Substitutions in a nanobody designed against a Paenibacillus DUF4467 protein

The target is a DUF4467 domain-containing protein from an unclassified Paenibacillus, possibly a single domain of it.

Target sequence: MKFLFPVVFLVALTGCVRSDVQSFASNKMINWENRVYMVTDQQVKNTDKLLGTIKLKSDKEKDLNANYSSNFYSVGTAVYSIVGLDYKDSIAIQEDGDKYFKANSNK

Starting nanobody (both chains are numbered sequentially): QVQLQESGGGLVQAGGSLRLSCKASGISVRFYNMTWYRQAPGKERELVALIETSGRASTVDSVKGRFTISRDNVQNTVYLEMNNLKPEDTAVYYCNAVDLSREIEYWGQGTQVTVSS

The predicted pose of the binder on its target:
Amino acid sequence: MKFLFPVVFLVALTGCVRSDVQSFASNKMINWENRVYMVTDQQVKNTDKLLGTIKLKSDKEKDLNANYSSNFYSVGTAVYSIVGLDYKDSIAIQEDGDKYFKANSNK
Amino acid sequence: QVQLQESGGGLVQAGGSLRLSCKASGISVRFYNMTWYRQAPGKERELVALIETSGRASTVDSVKGRFTISRDNVQNTVYLEMNNLKPEDTAVYYCNAVDLSREIEYWGQGTQVTVSS
Repeated sequence: MKFLFPVVFLVALTGCVRSDVQSFASNKMINWENRVYMVTDQQVKNTDKLLGTIKLKSDKEKDLNANYSSNFYSVGTAVYSIVGLDYKDSIAIQEDGDKYFKANSNK
Repeated sequence: QVQLQESGGGLVQAGGSLRLSCKASGISVRFYNMTWYRQAPGKERELVALIETSGRASTVDSVKGRFTISRDNVQNTVYLEMNNLKPEDTAVYYCNAVDLSREIEYWGQGTQVTVSS
């Protein structure tokens, strides 16, 4: 575990674990099929095909080049396509319970 | 302590059916993403089916319509019903349990499925 992860709880800076997270890794990111997706706060219910699961979680910048990786989502988190959308543009990531959030590629 | 025990594998002719079971002890399957993976000789381990904590069941396209994942919370067991089996389904099948919030993962030892042509 990197020192930065514990610092996320306590630092940045202070008084609030959350503000440290905002400073460094404010975006939840997924590398999927060699595309980087930024997870949004848009919840979706119209998920379609199971595309796979996250295979690596790391906060190290070099590790986010690995396919099926994320700086936030645990190994085993499900990834789905979204009805009517091209997975190269948008995917859905499982969160807490039965919630799914849209993630958009930078292209 | 925590154990996932697969059973139900074996030798079957093409077109046949098998039901795999994954009996869990030390955890309650209802709180985990439960997954079946398979690994054929010389190939990487691949996802086959997933049932989420919500009960949502999904399969990958290559087995869609032939395989079904289900969960029995009372028996603490996850199943993989496999129908219309093909020689390319031959693999060791592994049960996997993940608690996403605690980042805890468990694997079973695997059960061999062999589909003869």

All structures and binding outcomes here are computed, and none is measured.

The first design is L50Y/L100V. Binder L50, in CDR2, packs against target L50 and A78. Binder L100, in CDR3, lies on target G76 and T77 and hydrogen-bonds through its backbone to target S74. With these substitutions, predicted binding drops sharply, and no reliable complex emerges. Tyrosine may crowd its site or valine may underfill its own, but the effects cannot be separated. The starting sequence remains the parent.

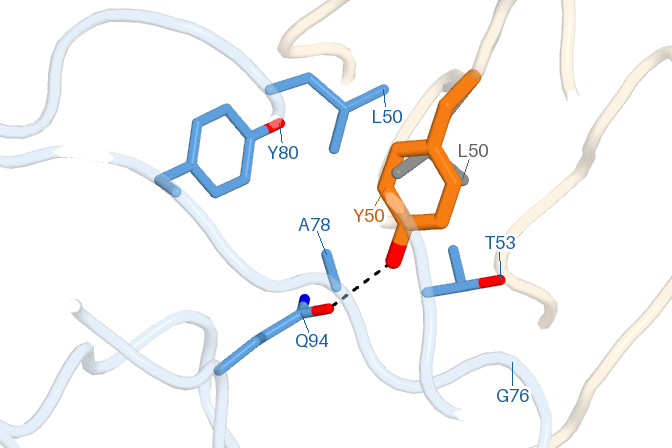
L50Y near target L50, A78 and Y80, with the old side chain gray, the new one orange and target residues blue. Here and below, any dashes link polar atoms that lie close in one sampled model; some don't hold up in repeat predictions, and the text doesn't count them.

L100F alone replaces the binder leucine that rests on target G76 and T77. Its predicted affinity trails far behind that of the parent sequence, which is retained. The binding mode becomes uncertain. Phenylalanine is also hydrophobic, so the likely problem is fitting a rigid ring against this stretch of the target.

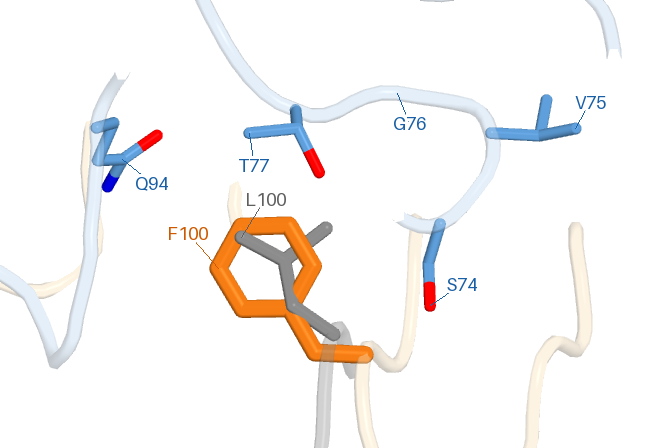
L100F beside target S74, V75, G76 and T77.

In N33Q/T59E, the original CDR1 asparagine hydrogen-bonds to target Q94 and the backbone of target G76, while the CDR2 threonine grazes target L50. The pair makes predicted binding stronger and enters the parent sequence. Binder Q33 keeps the same partners, and E59 stays peripheral. Binder V60 gains packing on target L50, but binder E52 loses its bond to target Q94 and its packing on Y80, and approaches the like-charged D98. Binder S54 stops packing on that aspartate. The longer amide may reach its partners more comfortably, though neither substitution can be credited alone.

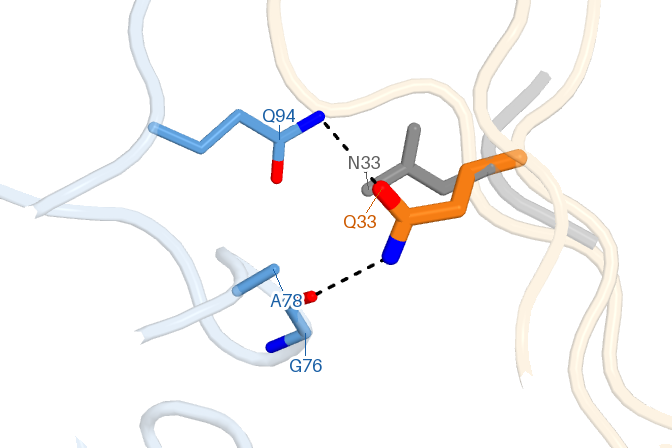
N33Q with target G76, A78 and Q94.

E103T/E105D alters CDR3, where binder E103 forms a salt bridge with target K57 and hydrogen-bonds to S74, and binder E105 brushes target V75. The variant is modelled to associate far less readily than the parent sequence and is discarded. No dependable pose is found. Threonine cannot form the salt bridge, a plausible cause, although the shorter acid at 105 may contribute.

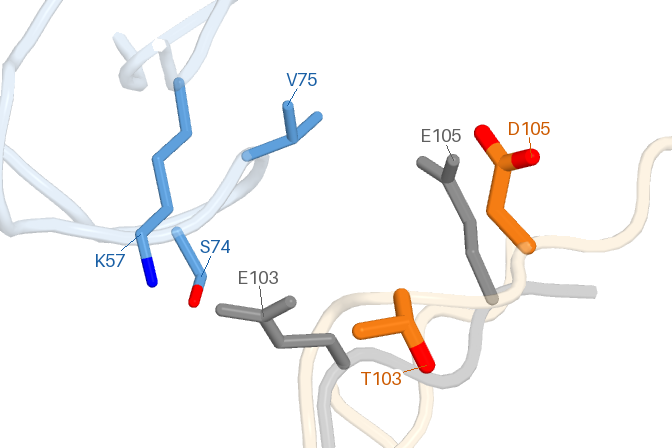
E103T/E105D with target K57, S74 and V75.

The next design is E52D/L100I. Binder E52, in CDR2, hydrogen-bonds to target Y80 and Y100 and packs on Q94 and Y100, while binder L100 contacts target S74, G76 and T77. The model estimates essentially no change in binding, so the parent sequence stays. Binder D52 now bonds to target Q94, and I100 packs only on target G76. Binder S58 gains packing on target Y80, while binder Q33 and S54 lose bonds to target Q94 and D98, respectively. These conservative changes appear to redistribute contacts at little net cost.

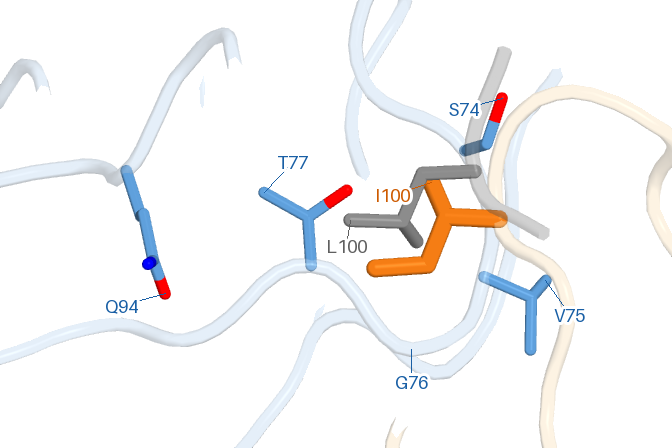
L100I with target S74, G76, T77 and Q94.

Q33H/E59I replaces the binder glutamine that bridges target G76 and Q94, and the glutamate at the edge of target L50. With both in place, predicted binding falls steeply, and the design is dropped. Its orientation on the target is unresolved. A histidine ring may not reproduce the reach of the flexible amide, but the loss of charge at 59 could also matter.

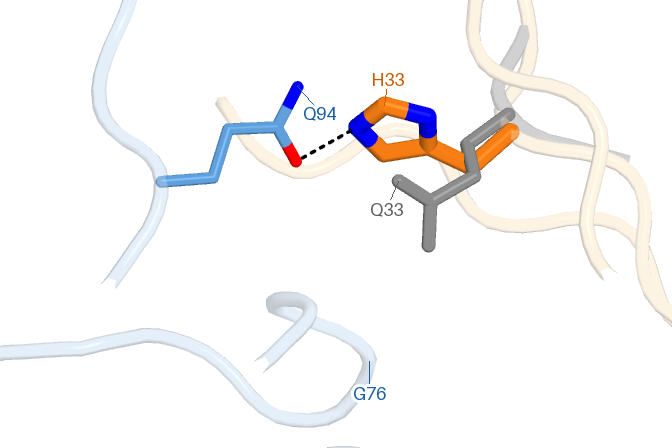
Q33H beside target G76 and Q94.

E105H changes the CDR3 glutamate that makes only marginal contact with target V75. The expected affinity exceeds that of the parent sequence, and the substitution is carried forward. Binder H105 packs on target V75 and hydrogen-bonds to its backbone, and binder E52 regains its bond to target Q94. Histidine probably suits this spot because it offers both a flat surface for the valine and a hydrogen-bond donor, which a charged glutamate lacks.

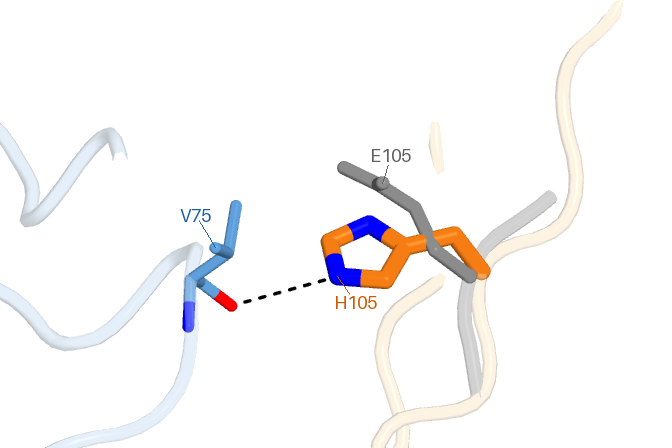
E105H next to target V75.

R56K affects a CDR2 arginine that hydrogen-bonds to target T47 and Y100 and packs on target Y80 and Y100. It makes predicted binding no different and is not adopted. The lysine keeps the packing and the T47 bond but loses the bond to Y100. A long, positively charged side chain lying against the tyrosines thus seems sufficient.

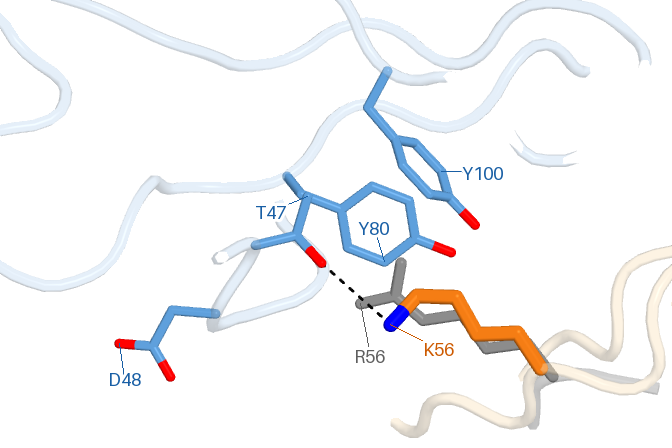
R56K among target T47, D48, Y80 and Y100.

R56L/E103H replaces the same binder arginine, together with the glutamate that pairs with target K57 and touches S74. The variant is predicted to associate much less readily than the parent sequence, which stands. The model cannot place it with confidence. Leucine has no polar tip for target T47, and histidine has no negative charge for K57, so either loss could be responsible.

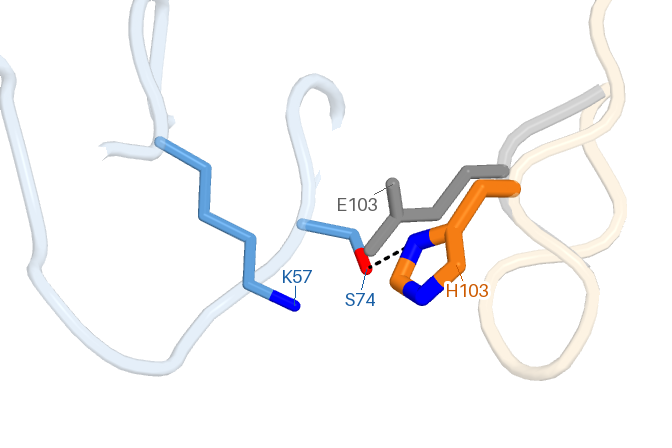
E103H near target K57 and S74.

Q33L/E59F puts hydrophobic residues in place of binder Q33, which bonds to target G76 and Q94, and binder E59, which skims target L50. The model estimates greatly diminished binding, and the pair is set aside. No credible complex results. Leucine cannot make the glutamine's hydrogen bonds, a likely cost, though the phenylalanine is not tested separately.

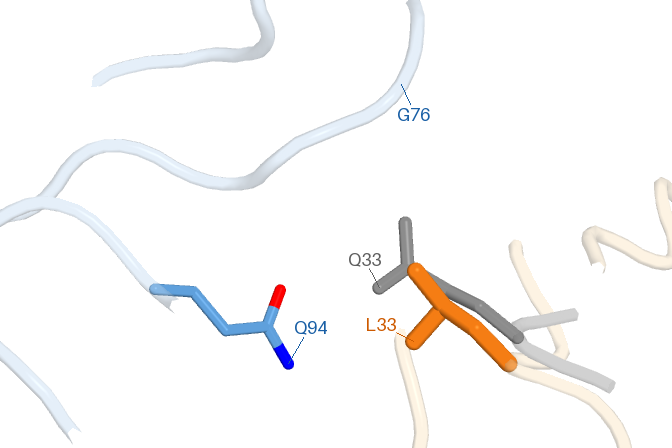
Q33L with target G76 and Q94.

D99N neutralizes a CDR3 aspartate that has no persistent contact with the target. With this substitution, predicted binding stays about level, and the parent sequence is kept. The asparagine makes no lasting contact either, suggesting that the charge here matters little.

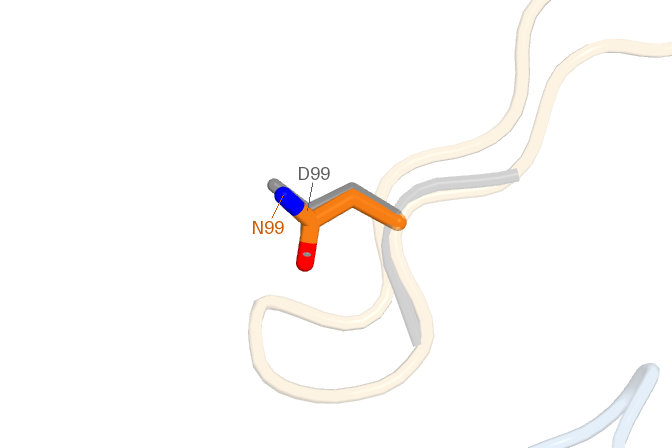
D99N, with no target residue close enough to be drawn.

L50K/S54I changes the binder leucine that packs on target L50 and a CDR2 serine that, in the current parent, only just reaches target D98. The computed affinity is far below that of the parent sequence, and neither substitution is retained. The pose is no longer well defined. A charge in a hydrophobic contact is a likely liability, and isoleucine may also be a poor neighbour for the aspartate.

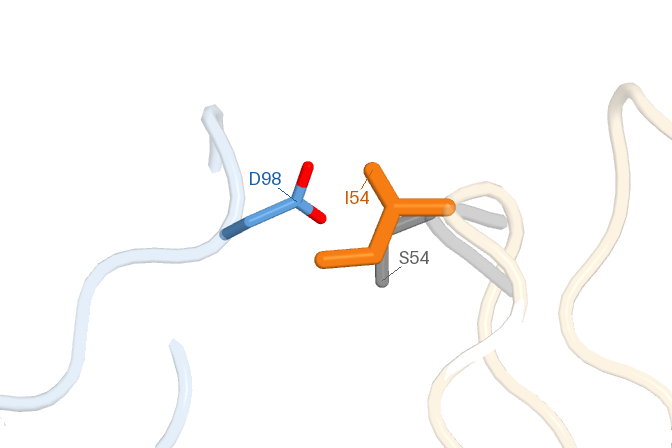
S54I near target D98, with the variant laid onto the earlier design's pose.

S54T adds a methyl group to that binder serine at the edge of target D98. It leaves predicted binding much the same and is not carried forward. The threonine packs on target G97 and D98, but this extra contact with the loop apparently contributes little.

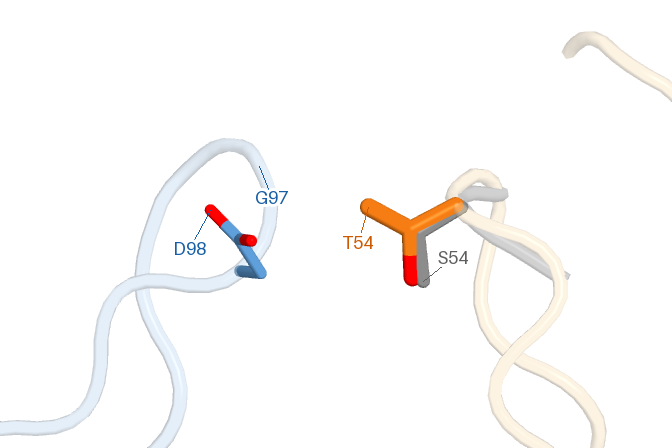
S54T against target G97 and D98.

F31S replaces a CDR1 phenylalanine that has no stable contact with the target. The variant is expected to associate more readily than the parent sequence and becomes the new parent. The serine also stays clear of the target, so contacts do not explain the gain. An indirect effect on the loop that carries binder Q33 is possible.

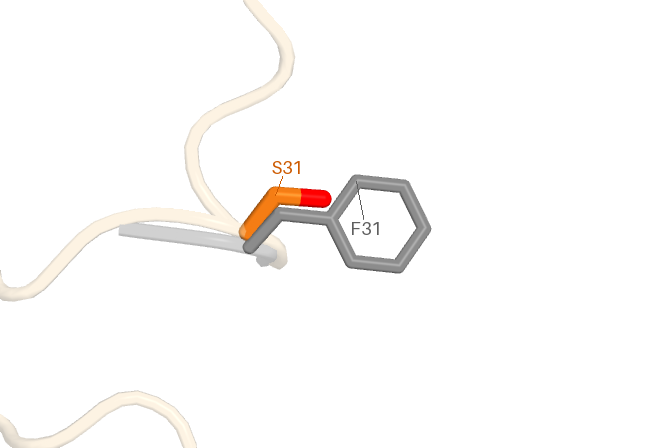
F31S, with no target residue near enough to be shown.

Q33Y/H105V changes the binder glutamine bonded to target G76 and Q94, and the histidine that packs on and bonds to target V75. The model estimates a large loss of binding, so the parent sequence is unchanged. No trustworthy pose is obtained. Tyrosine may be too bulky for the glutamine's site, and the side chain of valine cannot hydrogen-bond to the target backbone. Their separate contributions are unknown.

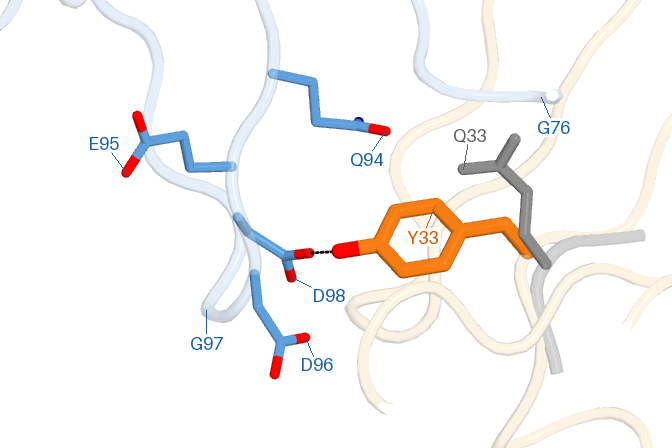
Q33Y near target G76, Q94 and the stretch from E95 to D98.

L100H replaces the binder leucine that packs on target S74, G76 and T77 and bonds to S74 through its backbone. With histidine here, predicted binding goes down markedly, and the design is rejected. Binder H100 still packs on target G76 and T77 but loses S74, and binder Q33 loses its bond to target Q94. E52D/L100I gives up similar contacts without penalty, so these losses are an incomplete explanation. As with phenylalanine, a ring probably fits this site poorly.

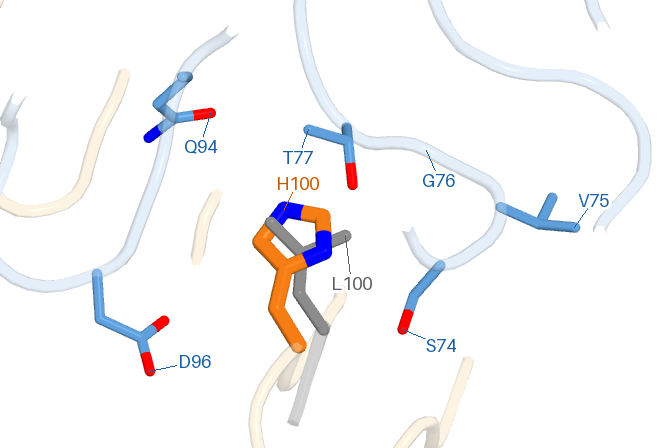
L100H with target S74, G76, T77 and Q94.

The best design overall is F31S/N33Q/T59E/E105H. It is predicted to bind far better than the starting nanobody, with a confidently modelled interface.

Final sequence: QVQLQESGGGLVQAGGSLRLSCKASGISVRSYQMTWYRQAPGKERELVALIETSGRASEVDSVKGRFTISRDNVQNTVYLEMNNLKPEDTAVYYCNAVDLSREIHYWGQGTQVTVSS

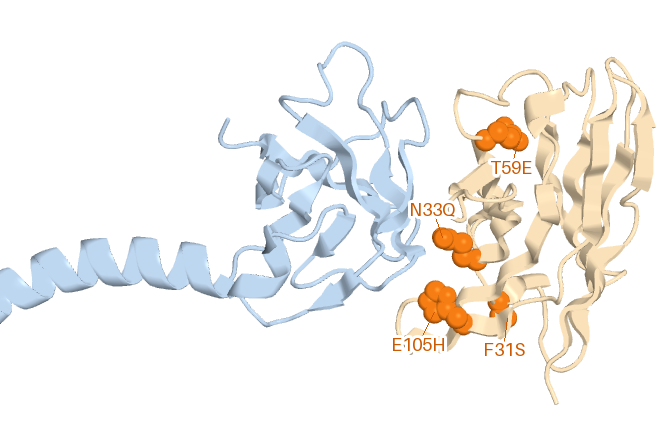
The whole final complex, with the target pale blue, the binder pale orange and side chains that differ from the start as orange spheres.

Against this target, the predictions favor a binder that follows target residues S74 to T77 closely. This calls for a medium-sized aliphatic side chain at binder 100, a histidine at 105 for target V75, and an amide at 33 to bridge target G76 and Q94. An acid at binder 103 pairs with target K57. Around target Y80 and Y100, the favored binder residues are an acid at 52 and a long basic side chain at 56, with S58 bonding to Y80. Binder L47, L50 and V60 cover target L50, and binder D61 pairs with target K49, although of these only position 50 is varied. A small hydroxyl-bearing residue suits binder 54, and serine is preferred to phenylalanine at 31.

The clearest thing to avoid is a ring at binder 100. Predicted binding also suffers with rings or leucine at 33, tyrosine or lysine at 50, leucine at 56 and loss of the acid at 103, but these cautions are less certain because each comes from paired substitutions.